Fitting a minibinder to a helical face of a STAS/SEC14 domain protein

The chemical problem at this site was one of mixed character. The target, a STAS/SEC14 domain-containing protein from Rhodocyclales, presented a largely helical surface on which aromatic and aliphatic side chains lay among amides, a histidine and charged groups. A partner had to cover the greasy parts while still satisfying any polar atoms it cut off from water.

The target sequence was: MGFTLSLSACGHFVLCRVSEDVTLDLIRQAALDATAFGDAHGTQGFLFDARGTRNVESIFRNYQFAHEELPTLGVNRAASFAVLIDPDDRSQNFLETAVQNAGFDMRLFTDPDKAAHWLVLRQPRATRMGNGV

The starting design, a minibinder of 91 residues, was: NILEIFNEVTEKLRDFGKKYTKKDKKFIGEIESQVSDLRALSEAIYSGEPVSEEDIKQFFEYLRKKFKDSEMGDSFQKIEDKMLELFREKQ

The two are predicted to dock like this:
């Protein structure tokens, strides 16, 4: 599988390291598996580290995915998604806008510390204080 | 310039939403969402993202289906025609 899942060292978000170019099949499977992992560990924060990869799907396919498929995947509408990309990677920009317009909390980052900080701030106050089990 | 035409049509879309659906906040929200998506598509074309002519056609086909019961069909056709014209000039 073209990704791995773990809990962040701080315990506040799921870390998904993507090791292949991003297709809609990969996004679909990663969203499903990450959601289940997050539920098992009591978090709705997700960091998708996609550095070294590119989204290889067409603009329209990304648009259609955001509006038609993503809402059906069982992703919690309160979840937050940080996607970490290379500074010169423009392949995810349209998907970010389409996902945001579909009502999901997603943002692109090039700085891993800023991504992690943003995810912690988006969590409920009890989770942010590190009092999770 | 496609951005100027795009801005004109997005203003028409907003005015259309206000005129027909003062009580229907869901419909107005859908129009504003589509305005944002169309602007993002235009920006993708000008920034050199790998946008194809087929992407543009499929996007507007989707919009015409979604808003089939509205008076927006001619507006979407005008935007599509101009966007394709400018896209072909950029090739």
């Amino acid at each position: 599988m073209g990704f791995t899942l773990s809990l962040s060292a701080c315990g506040h978000f799921v870390l998904c390291r993507v090791s292949e170019d991003v297709t809609l099949d990969l996004i679909r499977q990663a969203a499903l598996d990450a959601t289940a992992f997050g539920d098992a560990h009591g978090t709705q924060g997700f960091l998708f580290d996609a550095r070294g990869t590119r989204n290889v799907e067409s603009i329209f396919r990304n648009y259609q995915f955001a509006h038609e498929e993503l809402p059906t995947l069982g992703v919690n509408r309160a979840a937050s998604f940080a996607v970490l990309i290379d500074p010169d990677d423009r392949s995810q920009n349209f998907l970010e806008t389409a996902v945001q317009n579909a009502g999901f909390d997603m943002r692109l980052f090039t700085d891993p510390d800023k991504a992690a900080h943003w995810l912690v701030l988006r969590q409920p106050r009890a989770t942010r204080m590190g009092n999770g089990v | 310039n496609i951005l100027e035409i795009f801005n004109e049509v997005t203003e028409k879309l907003r005015d259309f939403g206000k005129k027909y659906t003062k009580k229907d906040k869901k419909f107005i929200g859908e129009i504003e969402s589509q305005v944002s998506d169309l602007r993002a598509l235009s920006e993708a074309i000008y920034s050199g993202e790998p946008v194809s002519e087929e992407d543009i056609k499929q996007f507007f086909e989707y919009l015409r289906k979604k808003f089939k019961d509205s008076e927006m069909g001619d507006s979407f056709q005008k935007i599509e025609d101009k966007m394709l014209e400018l896209f072909r000039e950029k090739q």

Every structure and every verdict on binding here came from computational prediction, and none from experiment.

At the outset the binder met the target with its second and third helices and the loop between them. On helix 2, Q34 hydrogen-bonded to target Y63, S36 to target N101, and D37 to target H67 and N101, while A40 rested on target F94 and T97. In the loop, E49 lay against target R90 and V51 against target I59. On helix 3, D55 hydrogen-bonded to target S58 and to the backbone of target I59 and F60. Binder Q58, F59 and Y62 lay along target F60 and Y63, with Y62 also bonding to target E68.

A script chose the mutations, all in the binder, and each mutant was made from and compared with the incumbent, the best design up to that point.

We begin on helix 3 with F59I, which gave higher predicted affinity than the starting design. The phenylalanine had packed on target Y63, whereas the isoleucine reached both Y63 and F60. Elsewhere, binder L41 came against target F94, while binder D55 gave up its hydrogen bond to target S58 and binder Y62 its contact with target F60. A compact, branched side chain probably nested between the target's aromatic rings more comfortably than another ring did. This mutant became the incumbent.

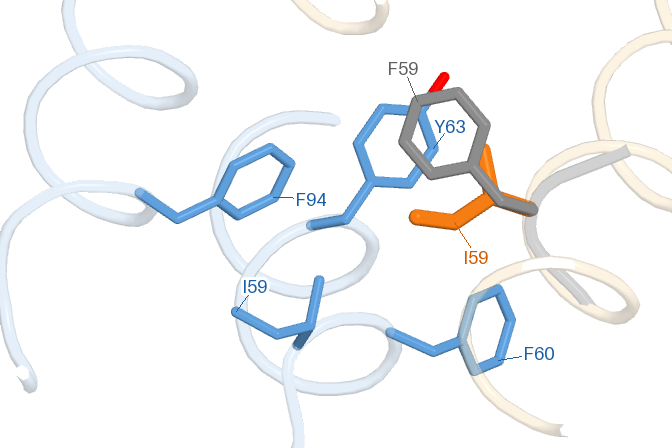
F59I is shown with target I59, F60, Y63 and F94, with the old side chain in gray, the new one in orange and the target's residues in blue. Here and below, any dashes link polar atoms that lie close in one sampled model; the discussion ignores those that don't recur across predictions.

With Y62K, on the same helix, predicted affinity was higher again. The tyrosine had leaned on target Y63 and E68 and hydrogen-bonded to the latter. The lysine lay along target F60 and E68 and formed a salt bridge with that glutamate. Lysine offers a hydrocarbon stem that can cover a ring and a charged tip that can meet a carboxylate, which plausibly explained the gain. Binder Q34 also picked up packing on target Y63, and binder L41 eased away from target F94. The incumbent now carried F59I/Y62K.

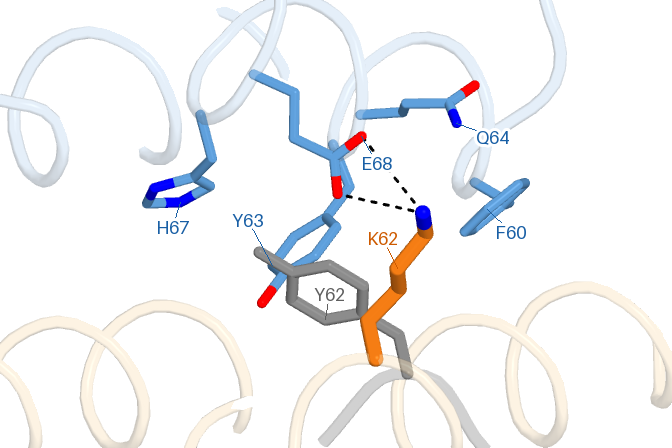
Y62K is shown among target F60, Y63, Q64, H67 and E68.

On helix 2, L41M left predicted affinity far lower. The leucine had only grazed target I59 and F94. The methionine actually settled against target I59, but binder D55 lost its hydrogen bond to the backbone of target F60. One reading is that leucine's shape helped set the spacing of the surrounding interface, and a longer, unbranched chain disturbed it. A new contact was evidently no guarantee of a better design.

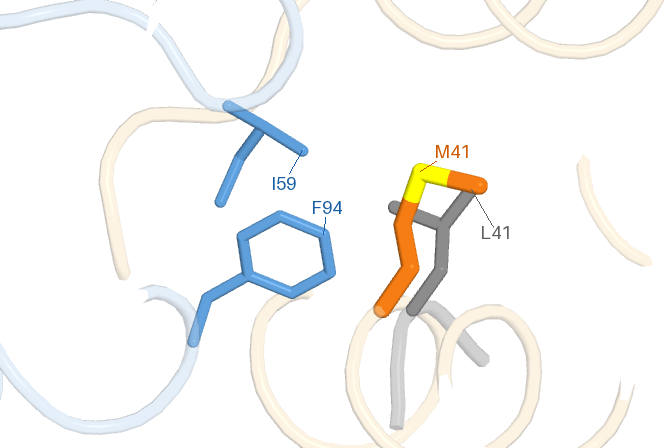
L41M is shown beside target I59 and F94.

D55I, near the start of helix 3, also brought much lower predicted affinity. The aspartate had sat against target I59 and F60 and hydrogen-bonded to the F60 backbone, while the mutant could not be placed on the target with confidence. Those hydrophobic neighbors might have seemed to invite an isoleucine. However, a backbone amide needs a polar partner when it is covered, and a hydrocarbon side chain cannot supply one, which was the likely difficulty.

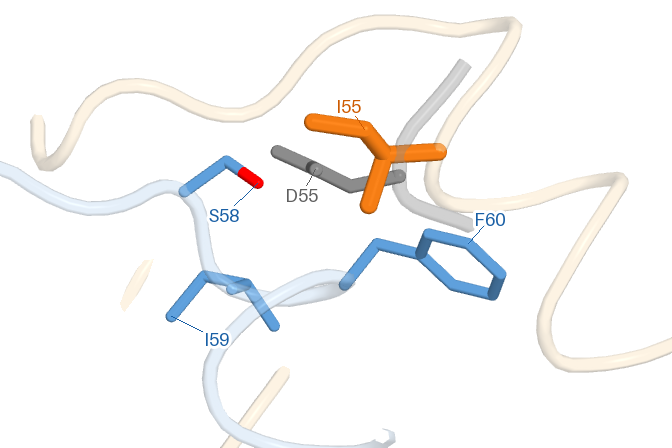
D55I is shown with target S58, I59 and F60.

One turn along that helix, Q58L left predicted affinity essentially unchanged. Glutamine and leucine both rested on target F60. The position seemed to ask only for some side chain to lie against the ring, with little reward for making it more hydrophobic. The incumbent kept its glutamine.

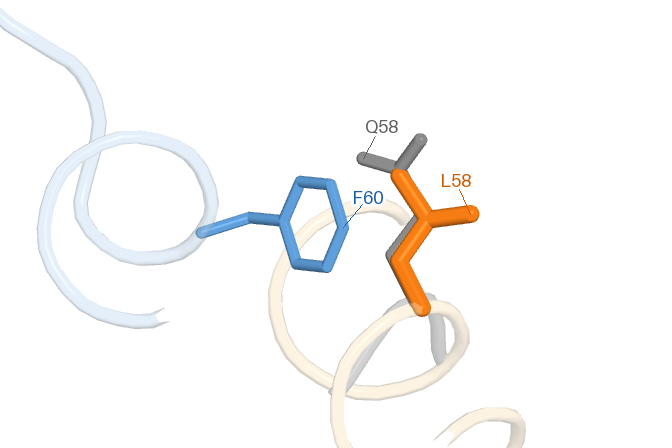
Q58L is shown next to target F60.

Predicted affinity was far lower for S36F, on helix 2. The serine had hydrogen-bonded to target N101, but the phenylalanine merely brushed target T97 and N101, and binder Q34 no longer packed on target Y63. The mutation apparently traded a well-placed hydroxyl for a bulky ring that found no pocket to occupy.

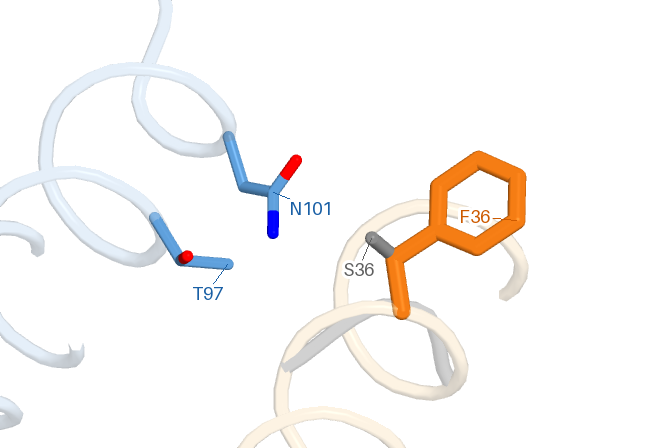
S36F is shown with target T97 and N101.

Next door, D37G produced a much lower predicted affinity as well. The aspartate had been tucked against target Y63, A98 and N101, with hydrogen bonds to target H67 and N101, so it tied the two target helices of the site to one binder side chain. With glycine, no reliable arrangement of the complex emerged. Glycine offers neither the packing nor the hydrogen bonds, and it tends to destabilize helices, so any of these losses could have contributed.

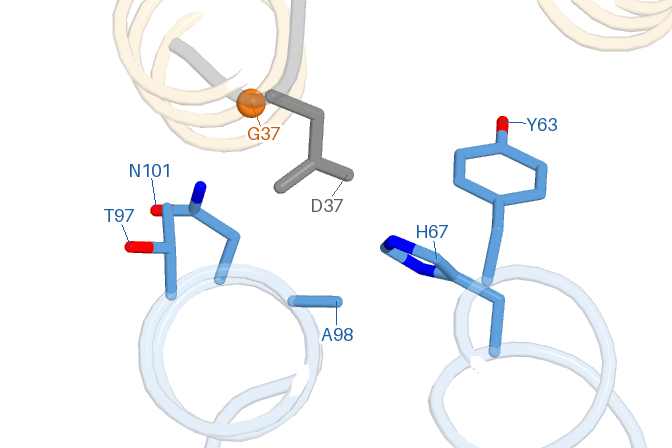
D37G, laid onto the incumbent's pose, is shown with target Y63, H67, T97, A98 and N101.

For L41E, predicted affinity was far lower than the incumbent's. The leucine had made only glancing contact with target I59 and F94, yet with glutamate in its place the binding mode became uncertain. Putting a carboxylate beside those nonpolar groups would be expected to cost a good deal of solvation. Since methionine had also fared badly, though, charge was probably only part of the story.

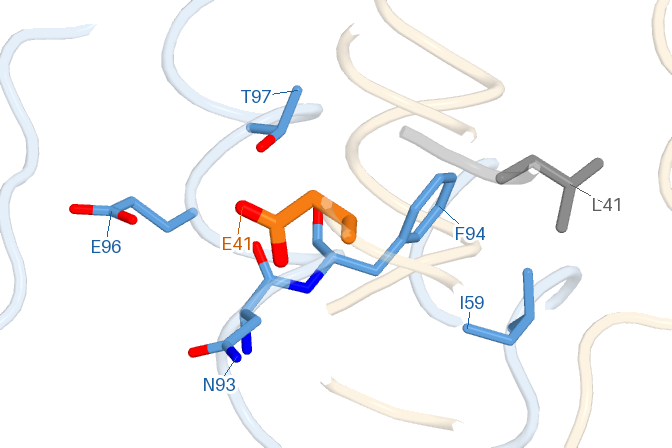
L41E, superimposed on the incumbent's pose, is shown with target I59, N93, F94, E96 and T97.

S33E, earlier in helix 2, resulted in lower predicted affinity. The serine had touched target N101, and the glutamate did the same without gaining a hydrogen bond or salt bridge. The contacts did not explain the decline, although an extra negative charge one turn from binder D37 may have been unwelcome.

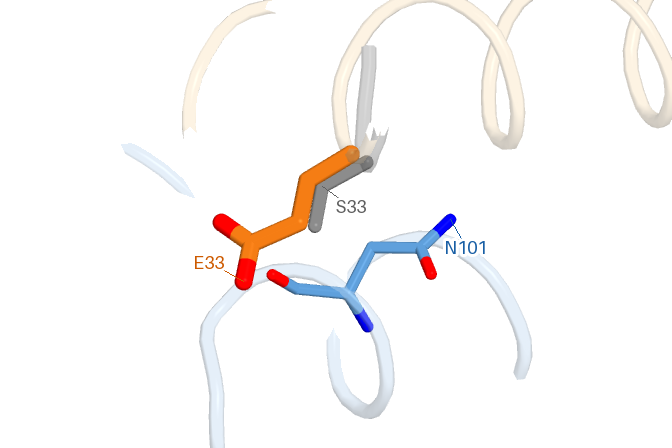
S33E is shown beside target N101.

In the connecting loop, E49H likewise came out with lower predicted affinity. In the incumbent the glutamate only skirted target R90 and N93. The histidine instead packed against target I59 and S91, and binder Q34 lost its packing on target Y63. The acid may have enjoyed a loose electrostatic attraction to the arginine, which the new packing did not repay.

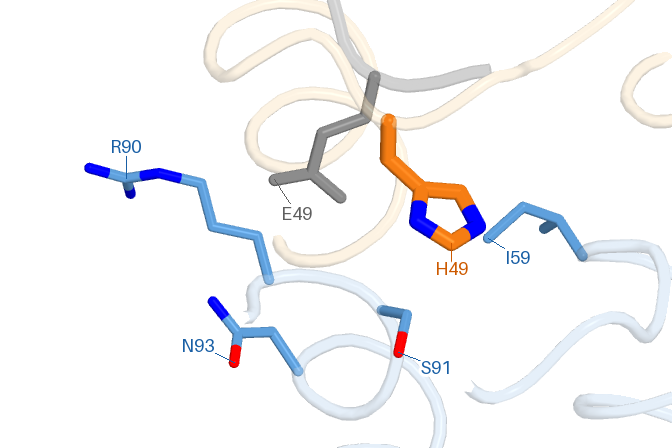
E49H is shown with target I59, R90, S91 and N93.

D37E lengthened the helix 2 aspartate by a single methylene, and predicted affinity was lower. The glutamate preserved the hydrogen bonds to target H67 and N101 and stayed against target A98 and N101, but it packed on H67 where the aspartate had packed on target Y63. Around it, binder Q34 lost its packing on Y63, and binder K62 gained packing there while losing it on target E68. The chemistry was retained, so the extra reach probably forced a less favorable fit.

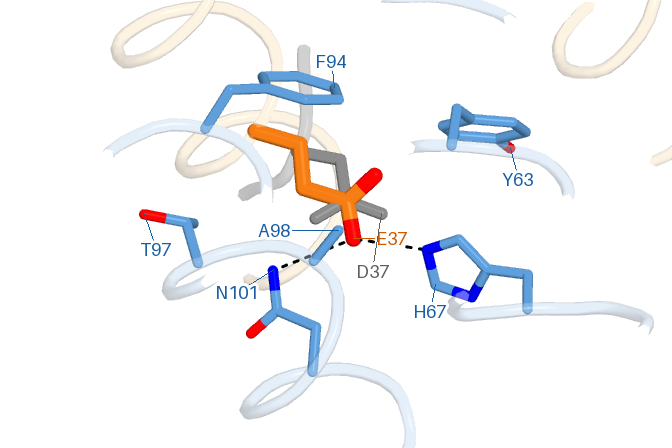
D37E is shown among target Y63, H67, F94, T97, A98 and N101.

S36H was a mutant of much lower predicted affinity. The serine's hydrogen bond to target N101 disappeared, and the histidine, like phenylalanine before it, scarcely met target T97 and N101. Histidine can form hydrogen bonds, so polarity alone was apparently insufficient. Both ring mutants suggested that the polar group had to sit close to the binder's backbone, on a small side chain.

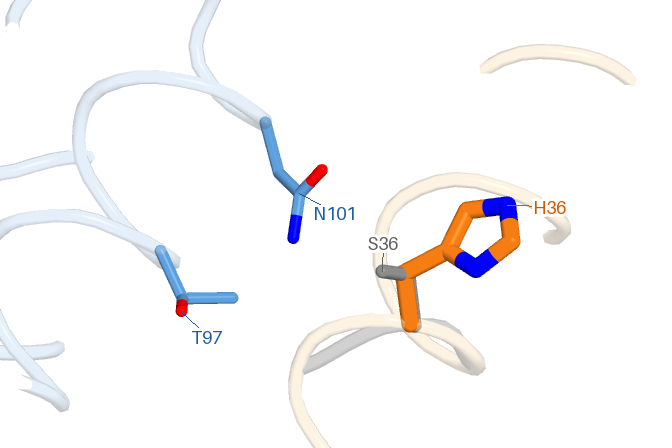
S36H is shown next to target T97 and N101.

L41A, too, ended with far lower predicted affinity. Where leucine had lightly touched target I59 and F94, alanine gave no dependable model of the complex. Longer, charged and smaller replacements had now all done badly, which the leucine's faint target contacts could hardly explain. It may have filled a closely fitted space that held the binder's own helices in position for binding.

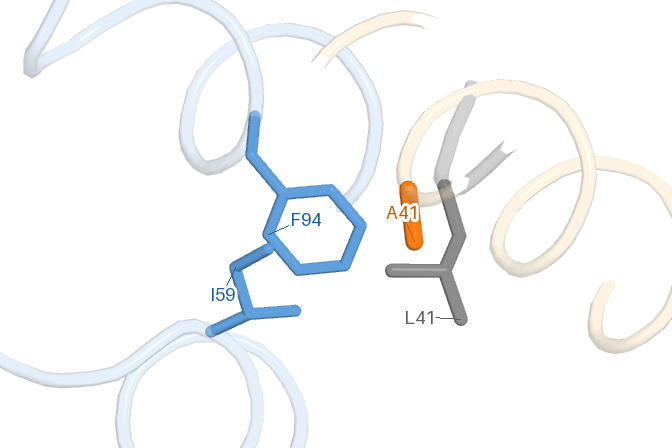
L41A is shown with target I59 and F94.

Back on helix 3, I59Y gave a far lower predicted affinity. The binder's isoleucine had fitted against target F60 and Y63, whereas the tyrosine mutant found no convincing placement. Phenylalanine had already ranked below isoleucine here. Tyrosine presumably brought back the awkward ring and added a hydroxyl that needed both room and a partner.

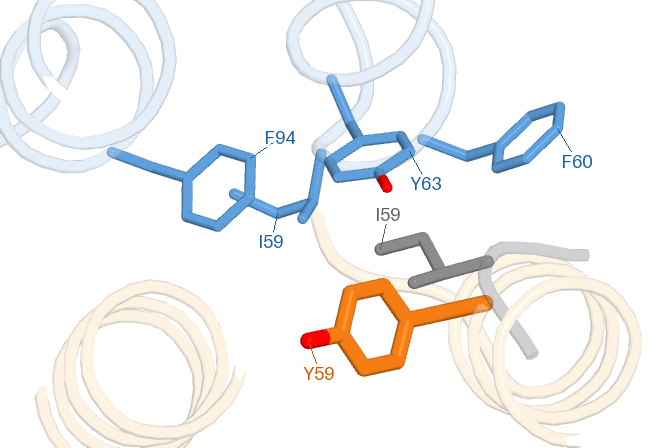
Binder I59Y is shown with target I59, F60, Y63 and F94.

With D55V on the same helix, predicted affinity was again much lower. The aspartate had provided packing on target I59 and F60 and a hydrogen bond to the F60 backbone, and the valine mutant's position on the target was left unresolved. Valine is close to aspartate in size, so excess bulk was an unlikely common cause for this result and that of D55I. Both pointed toward the missing polar group, although both also introduced branching close to the helix backbone.

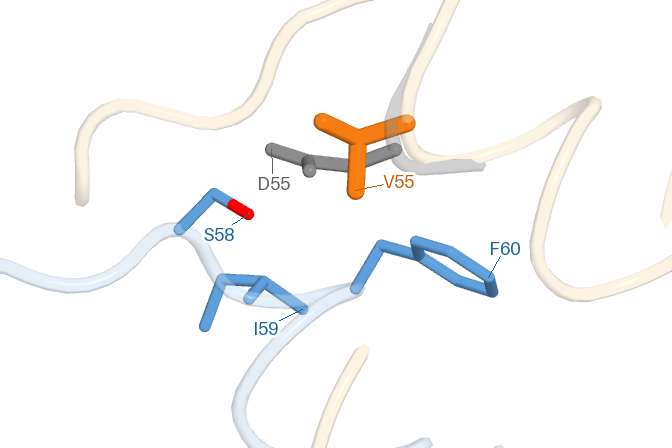
D55V, overlaid on the incumbent's pose, is shown with target S58, I59 and F60.

Trimming the binder's isoleucine by I59V led to lower predicted affinity. Valine kept the same partners, target F60 and Y63, so the contacts alone did not account for the difference. With one carbon fewer, it probably filled the space less completely. Taken with phenylalanine and tyrosine, this suggested a narrow optimum of size and shape.

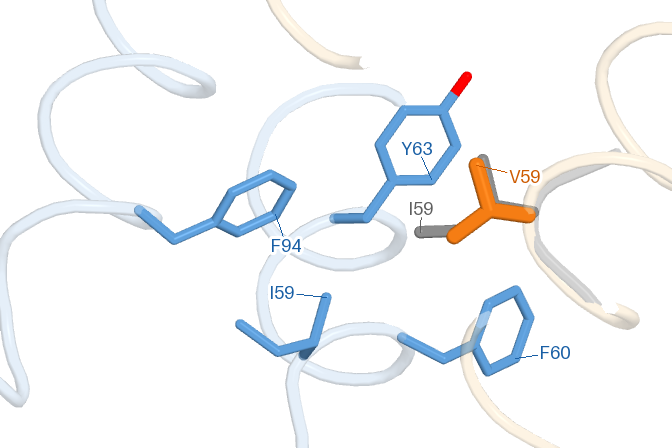
Binder I59V is shown among target I59, F60, Y63 and F94.

On helix 2, the predicted affinity of D37V was lower than the incumbent's. Valine stayed against target Y63 and N101 and touched target F94 in place of A98, but the aspartate's hydrogen bonds to target H67 and N101 were gone. Binder K62 also lost its packing on target E68. The penalty was milder than with glycine, suggesting that filling this space mattered in itself. Aspartate seemed to combine suitable bulk with hydrogen bonding at the proper reach.

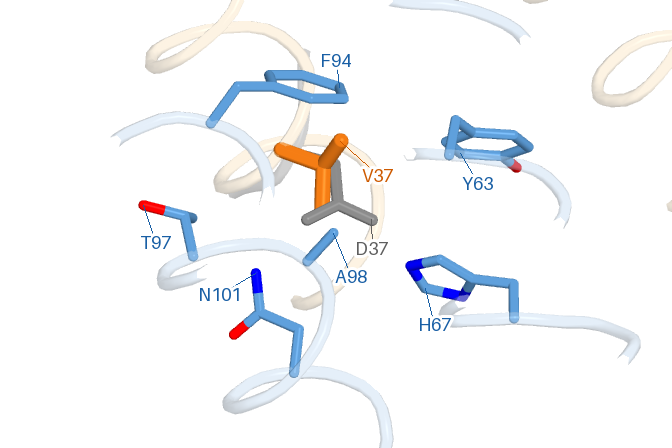
D37V is shown with target Y63, H67, F94, T97, A98 and N101.

The best design overall was therefore F59I/Y62K. Its predicted affinity was far higher than that of the starting design, and its interface was modelled with confidence.

Its sequence was: NILEIFNEVTEKLRDFGKKYTKKDKKFIGEIESQVSDLRALSEAIYSGEPVSEEDIKQIFEKLRKKFKDSEMGDSFQKIEDKMLELFREKQ

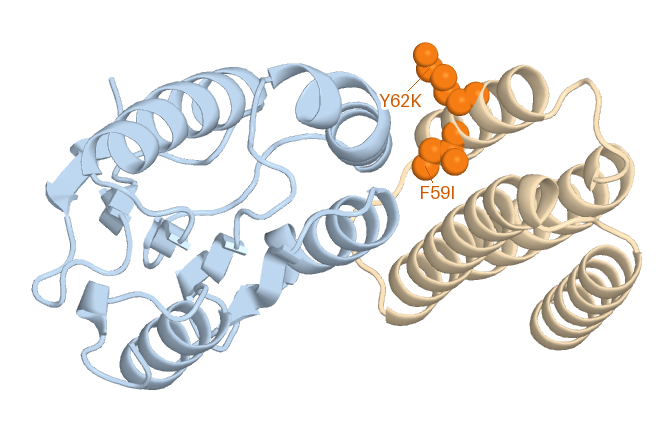
The whole final complex is shown with the target in pale blue, the binder in pale orange, and the side chains changed by F59I/Y62K as orange spheres.

What, then, did this target want? On binder helix 3, the predictions favored a medium-sized, branched isoleucine at 59 against target F60 and Y63, and a lysine at 62 that could lie on target F60 and pair with target E68. They favored short polar side chains around that patch: binder D55 for the target's F60 backbone, binder D37 for target H67 and N101, and binder S36 for target N101. Binder position 41 needed its leucine despite making little direct contact, while position 58 accepted glutamine or leucine. Binder Q34, A40 and V51 also contributed contacts but were never varied.

The predictions argued against rings at binder positions 36 and 59, against branched hydrocarbons in place of either aspartate, and against lengthening or removing the side chain at 37. They also preferred serine to glutamate at 33 and glutamate to histidine at 49. Above all, they favored side chains matched in size and polarity to their neighbors over added bulk or hydrophobicity.